# Variants of a minibinder against a MIP18 family-like protein

The target is a MIP18 family-like domain-containing protein from Mesangiospermae.

Target sequence: MTLGLINANPVVHAKKERIARSDDPHADVDPLEIYDYVRDIRDPEHPYSLEQLSVLSEESITVDEKLGRILIMFTPTIQHCSMATVIGLCLREKLKDHFPPHFKVDIKVAPGSHANEESVNKQLNDKERVAAALENPNLRQLVDECLYSNEL

Starting binder sequence: GEGLGYRWFNYLFLQFQLFRMVRKILNDPEIAKHLSEEEIRILWKFFENDDPEDDEIFDAAMAVVDRLMKQGIFKDPYFEMVKEEKAEL

In silico complex, binder last:
Amino acid sequence: MTLGLINANPVVHAKKERIARSDDPHADVDPLEIYDYVRDIRDPEHPYSLEQLSVLSEESITVDEKLGRILIMFTPTIQHCSMATVIGLCLREKLKDHFPPHFKVDIKVAPGSHANEESVNKQLNDKERVAAALENPNLRQLVDECLYSNEL
Amino acid sequence: GEGLGYRWFNYLFLQFQLFRMVRKILNDPEIAKHLSEEEIRILWKFFENDDPEDDEIFDAAMAVVDRLMKQGIFKDPYFEMVKEEKAEL
Repeated sequence: MTLGLINANPVVHAKKERIARSDDPHADVDPLEIYDYVRDIRDPEHPYSLEQLSVLSEESITVDEKLGRILIMFTPTIQHCSMATVIGLCLREKLKDHFPPHFKVDIKVAPGSHANEESVNKQLNDKERVAAALENPNLRQLVDECLYSNEL
Repeated sequence: GEGLGYRWFNYLFLQFQLFRMVRKILNDPEIAKHLSEEEIRILWKFFENDDPEDDEIFDAAMAVVDRLMKQGIFKDPYFEMVKEEKAEL
């Protein structure tokens, strides 16, 4: 067995320009506005944003205004349920209370080869279990570091 | 506890912390040289395992990390918390 690096340095991409948005309060929910909320979240293991690591892109976010549904699909740098769960908790926490109450926000790991993605997706979409989990101060600290590490 | 969903997030948090420690150990040749071939296989098995409720591989990996900490080869500020919380799950 060789002693090589595990999860070598990820490919880091340049940040894209922010797109001007409408200030019209009657405008539909804008997926690019949602993306701007989450693009700068720090990855749990790397000192780079989710956008820089291609965990999220503008295409990660789908809005169905007719059904009142928002889908955020992300691809963790490491295809492992523990990484996916931490990123999903960060997304859930960053976005809480930002949408009209009739909108439902689904946060899902993009389809891949690991066996537990369906279970991760189910748990991330249970708001009461997410809230109870974030009462654990160690988990809360990790999430807060990802959400607020870029303050200047 | 509140239910199985609550425990599931706690399992995943503990797995994340141990995963981070195992990654550090395997990526540092000065630490990894102290591992036996069986211990290397255990840590690789843990690293590739995507089932957060697999106690056997979690506990085996935790025992390897514990040995390295007791011998002063590896230190991590979260390991004792991981041991304590895992025992409560």

All structures and binding effects here are model predictions, so experiments could show something different.

## 1. Glu85→Leu

The starting design serves as the first template, and Glu85→Leu in its helix 5 leaves predicted binding about the same. Glutamate hydrogen-bonds to target Asn138, whereas nonpolar leucine makes no steady contact. That bond appears dispensable in this background, and the change is not kept.

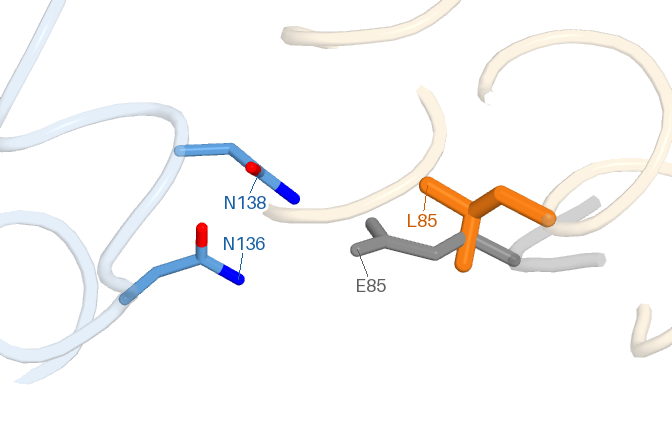
Glu85→Leu near target Asn136 and Asn138, with the old side chain gray, the new one orange and target residues blue. The close-ups each come from a single predicted structure, whose polar contacts are dashed; the text counts only contacts that most of the models share.

## 2. Phe19→His

With Phe19→His in binder helix 1, predicted affinity is essentially unchanged. Both rings rest against target Ile78 and His80, suggesting that this site accepts a smaller, more polar ring. The template retains Phe19.

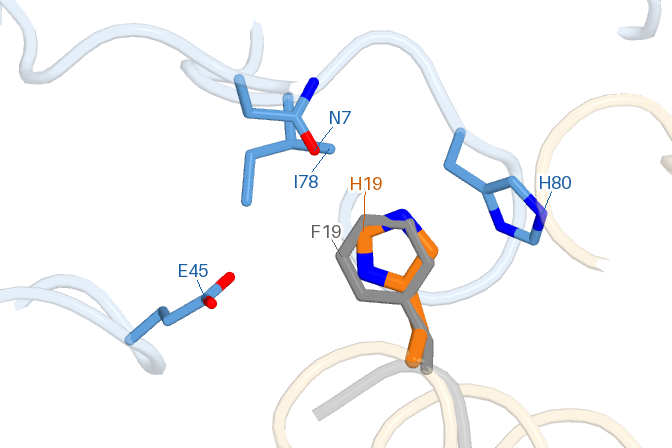
Phe19→His with target Asn7, Glu45, Ile78 and His80.

## 3. Leu26→Phe

Leu26→Phe, farther along helix 1, has no clear effect on predicted binding. Leucine touches target Ile6, and the larger phenylalanine also reaches target Leu3. The extra hydrophobic contact brings no evident benefit, so Leu26 stays.

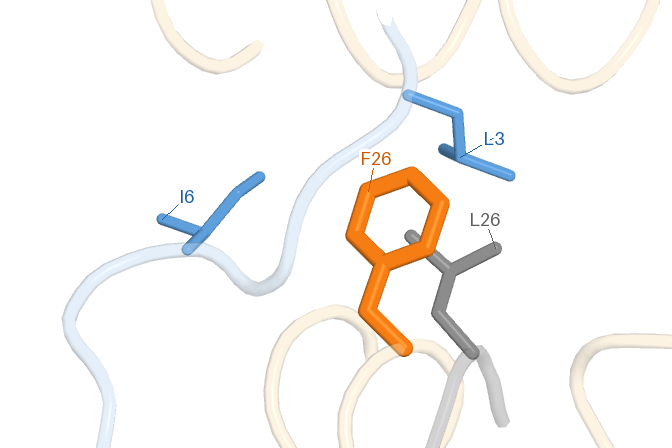
Leu26→Phe beside target Leu3 and Ile6.

## 4. Ile40→Phe

The helix 3 mutant Ile40→Phe is, by the model, about as likely to bind as the template. Either side chain meets target Met1, so the added bulk finds no new partner. The change is dropped.

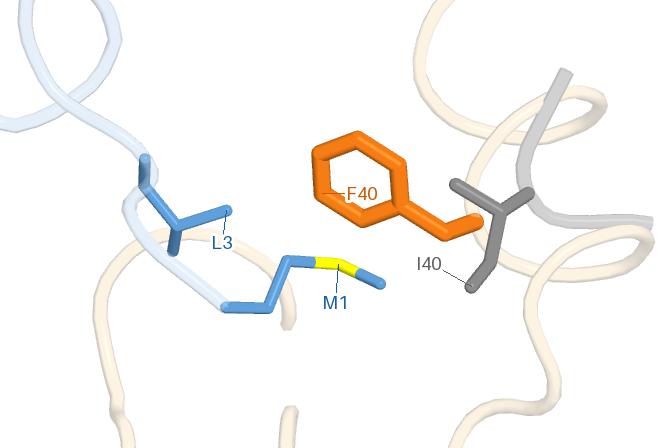
Ile40→Phe near target Met1 and Leu3.

## 5. Asp50→Tyr

Predicted affinity holds steady with Asp50→Tyr, in a binder loop. Aspartate touches target Cys81 and hydrogen-bonds to its backbone. Tyrosine gives up these interactions, but the bond from the binder's main chain to target Asn116 survives, which may explain the tolerance. Asp50 remains.

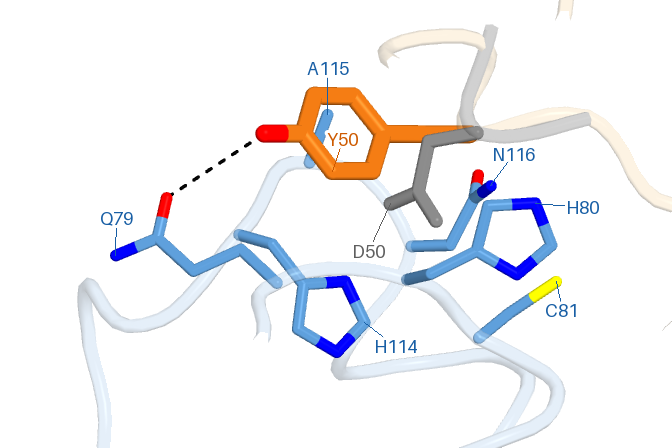
Asp50→Tyr among target His80, Cys81, Ala115 and Asn116.

## 6. Phe47→Met

Phe47→Met in helix 3 is predicted to improve binding. Phenylalanine lies against target Ile6, while methionine lies against neighboring Leu5. A flexible hydrophobic chain may fit this helical stretch near the target's N-terminus better than a rigid ring does. This mutant becomes the template.

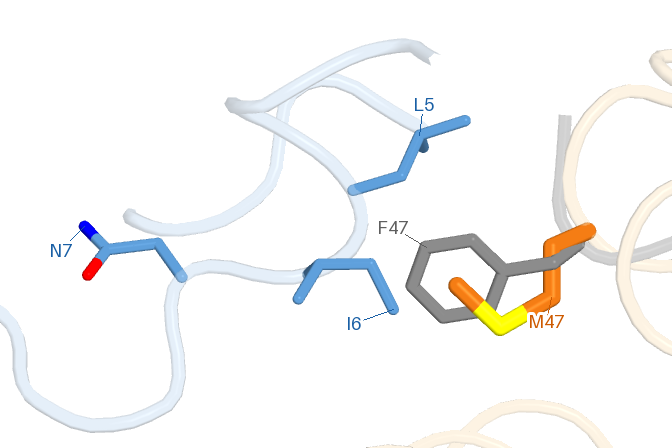
Phe47→Met alongside target Leu5, Ile6 and Asn7.

## 7. Trp44→Phe

Predicted binding is weaker with Trp44→Phe, also in helix 3. Tryptophan spans target Met1 and Ile6; phenylalanine keeps Ile6 but exchanges Met1 for Thr2. The smaller ring probably covers this nonpolar patch less well. Binder Met81 and Glu85 also lose their contacts with target Asn138, so the cost may not be purely local. Trp44 is retained.

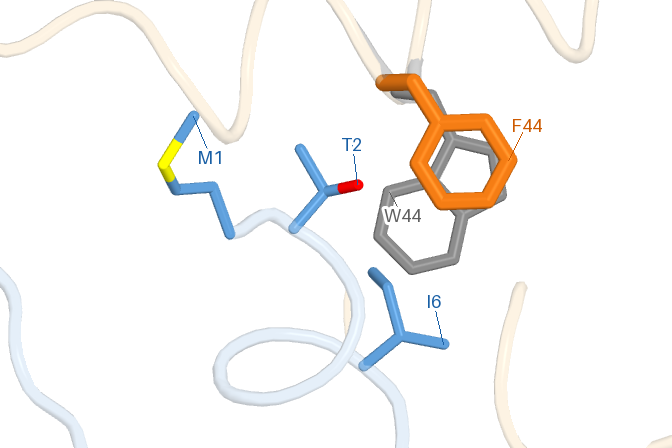
Trp44→Phe with target Met1, Thr2 and Ile6.

## 8. Leu26→Ile

Leu26→Ile is predicted to diminish binding. The side chain's partner shifts from target Ile6 to Leu3, and binder Tyr6, Trp8 and Phe9 lose touch with target Ala132, Val120 and Thr85, respectively. Since the tolerated phenylalanine keeps Ile6, losing that contact may matter, and isoleucine's branch near the backbone may also disturb how helix 1 sits. The template keeps leucine.

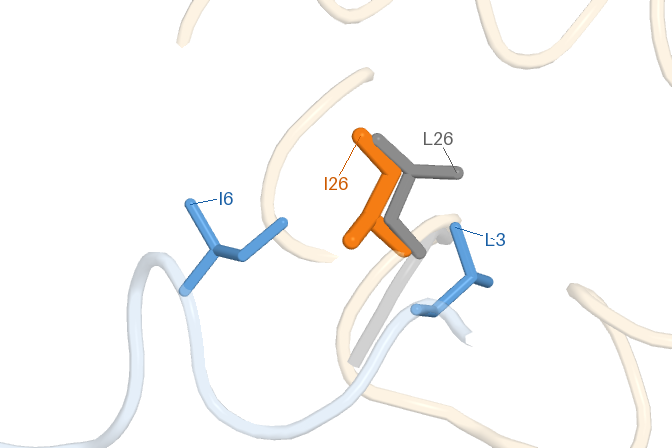
Leu26→Ile beside target Leu3 and Ile6.

## 9. Arg20→His and Asp50→Leu

Combining Arg20→His in helix 1 with Asp50→Leu in the loop makes the design far less likely to bind, by the model. In the template, Arg20 lies against target Glu45, a favorable match of charges, while Asp50 touches target Ala115 and bonds through its backbone to Asn116.

The mutant cannot be placed reliably on the target, so its contacts are unknown. The tolerance of tyrosine at position 50 casts suspicion on the loss of arginine, but neither change is tested alone. Both are discarded.

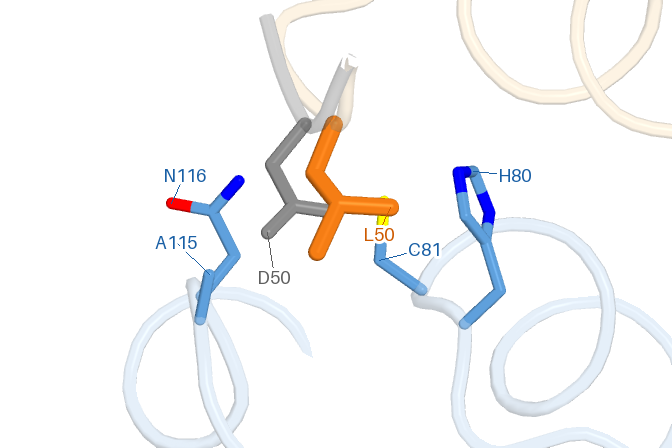
Asp50→Leu, with the mutant overlaid on the template's pose, near target His80, Cys81, Ala115 and Asn116.

## 10. Leu12→His

Predicted affinity is much higher with Leu12→His in helix 1. Histidine preserves leucine's contacts with target Cys81, Ser82 and Thr85 and adds hydrogen bonding to Ser82. Binder Tyr6 also gains contact with target Asn136. A patch bearing serine and threonine hydroxyls plausibly prefers a side chain that both fills the space and offers a polar partner. His12 joins Met47 in the template.

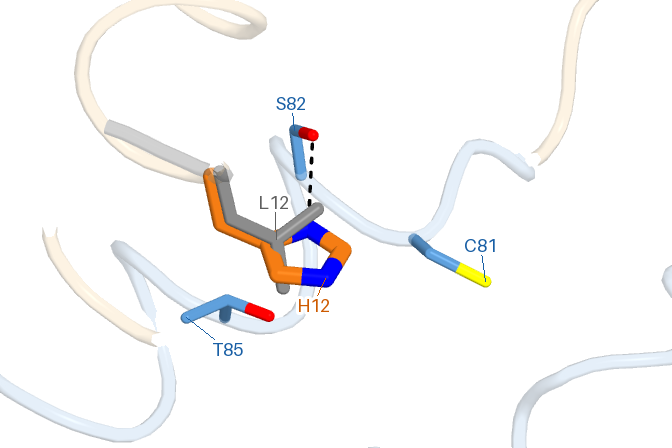
Leu12→His against target Cys81, Ser82 and Thr85.

## 11. Trp8→Phe

Trp8→Phe, early in helix 1, makes little difference to predicted binding. Phenylalanine still meets target Val120 and Gln123 but no longer reaches Thr85. A smaller aromatic ring seems sufficient here, though the template continues with Trp8.

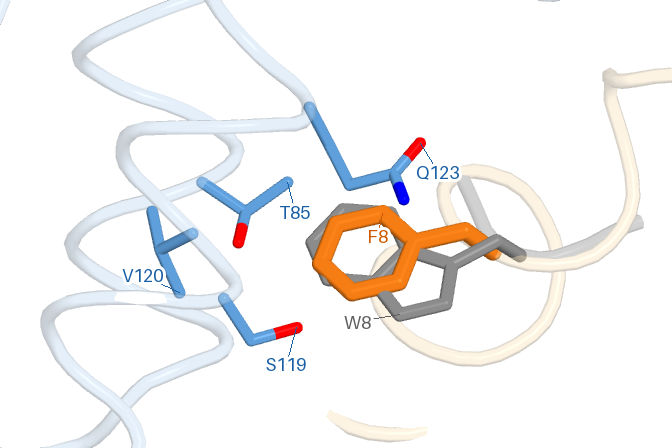
Trp8→Phe with target Thr85, Ser119, Val120 and Gln123.

## 12. Glu85→Leu

Made in the current template, Glu85→Leu is predicted to impair binding. Glutamate now hydrogen-bonds to target Asn136 as well as Asn138, while leucine only grazes Asn136. This wider polar role may explain why a change that is neutral in the starting design carries a cost here. It is not adopted.

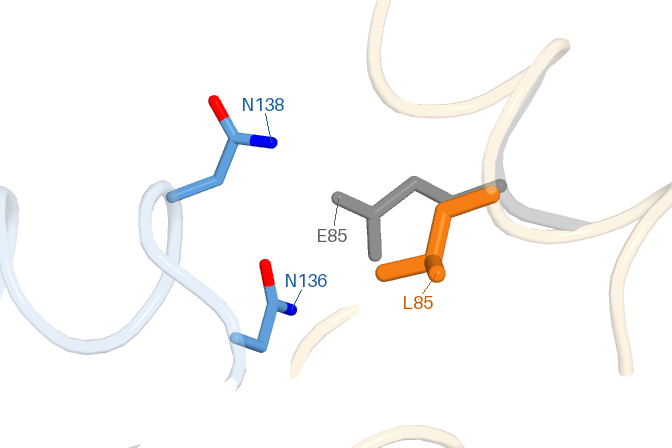
Glu85→Leu next to target Asn136 and Asn138.

## 13. Leu4→Pro and Glu85→Asp

Together, Leu4→Pro in the binder's opening loop and Glu85→Asp in helix 5 are predicted to boost binding. Proline settles against target Arg129, which leucine only brushes, and aspartate preserves the hydrogen bonds to target Asn136 and Asn138. Elsewhere, binder Tyr6 reaches target Glu135, binder Asn10 bonds to the backbone of target Ala133, and binder Phe16 meets target Glu45.

Proline may stiffen the loop, and the shorter acid may draw helix 5 closer, but their contributions cannot be separated. Both enter the template.

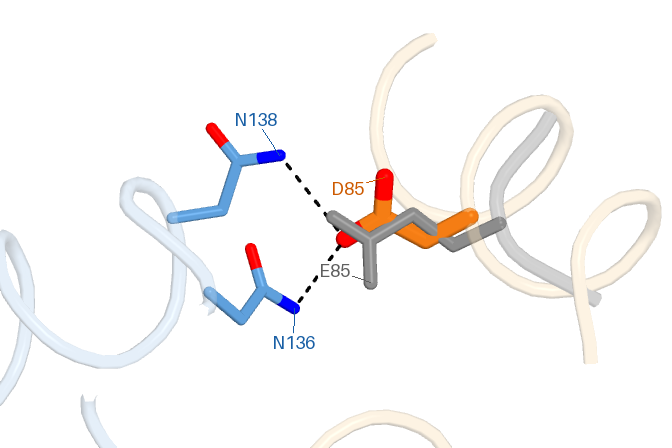
Glu85→Asp next to target Asn136 and Asn138.

## 14. Met81→Tyr

Predicted binding is far weaker with Met81→Tyr in helix 5. Both residues touch target Asn138, so the local contact does not explain the drop. Binder Tyr6 loses target Glu135, however, and binder Asn10 loses its bond to target Ala133 and its close fit against Asn136. The bulky, rigid ring may be displacing helix 1. Met81 stays.

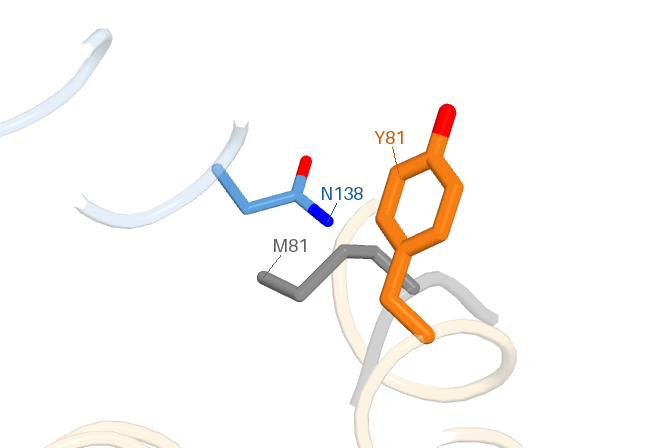
Met81→Tyr beside target Asn138.

## 15. His12→Gln

His12→Gln lowers predicted affinity. Glutamine touches target Thr85 and hydrogen-bonds to the backbone of Ser82, but lacks histidine's close fit against Cys81 and Ser82. Hydrogen bonds from binder Asn10 and Asp85 to target Ala133 and Asn136, respectively, also disappear. Taken with the leucine result, this suggests that the site rewards shape and hydrogen bonding together. The template keeps His12.

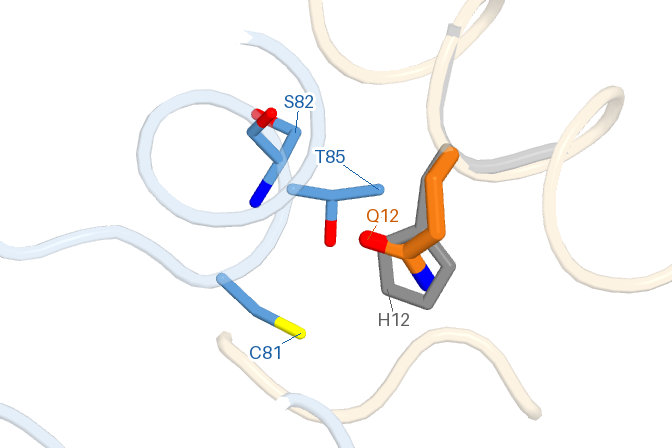
His12→Gln against target Cys81, Ser82 and Thr85.

## The final design and what the target favors

The best design is mutant 13, which carries Leu4→Pro, Leu12→His, Phe47→Met and Glu85→Asp. Its predicted binding is far stronger than that of the starting design, and its interface is modelled with confidence.

Final binder sequence: GEGPGYRWFNYHFLQFQLFRMVRKILNDPEIAKHLSEEEIRILWKFMENDDPEDDEIFDAAMAVVDRLMKQGIFKDPYFEMVKEDKAEL

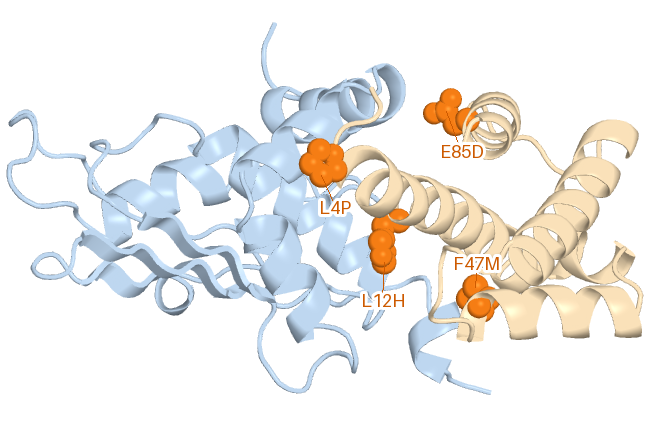
The final complex, with the target pale blue, the binder pale orange and side chains that differ from the start as orange spheres.

The predictions favor a binder whose first helix lays aromatic side chains across the target's hydrophobic surface. Binder Phe9 meets target Leu89 and Val130, Phe13 meets Leu139 and Leu142, and Phe16 meets Pro44, Met83 and Val86, although none of these binder positions is varied. Polar groups accompany them. The clearest preference is for His12 at target Ser82, while binder Asn10 bonds to target Asn136, and binder Arg20 and Arg23 face target Glu45.

At the target's N-terminal segment, the predictions favor a large ring at binder position 44, flexible methionine at 47, and leucine or phenylalanine at 26. Near target Asn136 and Asn138, they favor methionine at binder position 81 and a hydrogen-bonding acid at 85, with the best result from Asp85 combined with Pro4. Binder positions 8, 19 and 40 accept the aromatic replacements tried, without gain.

The changes to avoid, by the model, are a smaller ring at 44, isoleucine at 26, tyrosine at 81, leucine or glutamine in place of His12, and His20 paired with Leu50. Leucine at 85 is also disfavored once the acid there engages both target asparagines.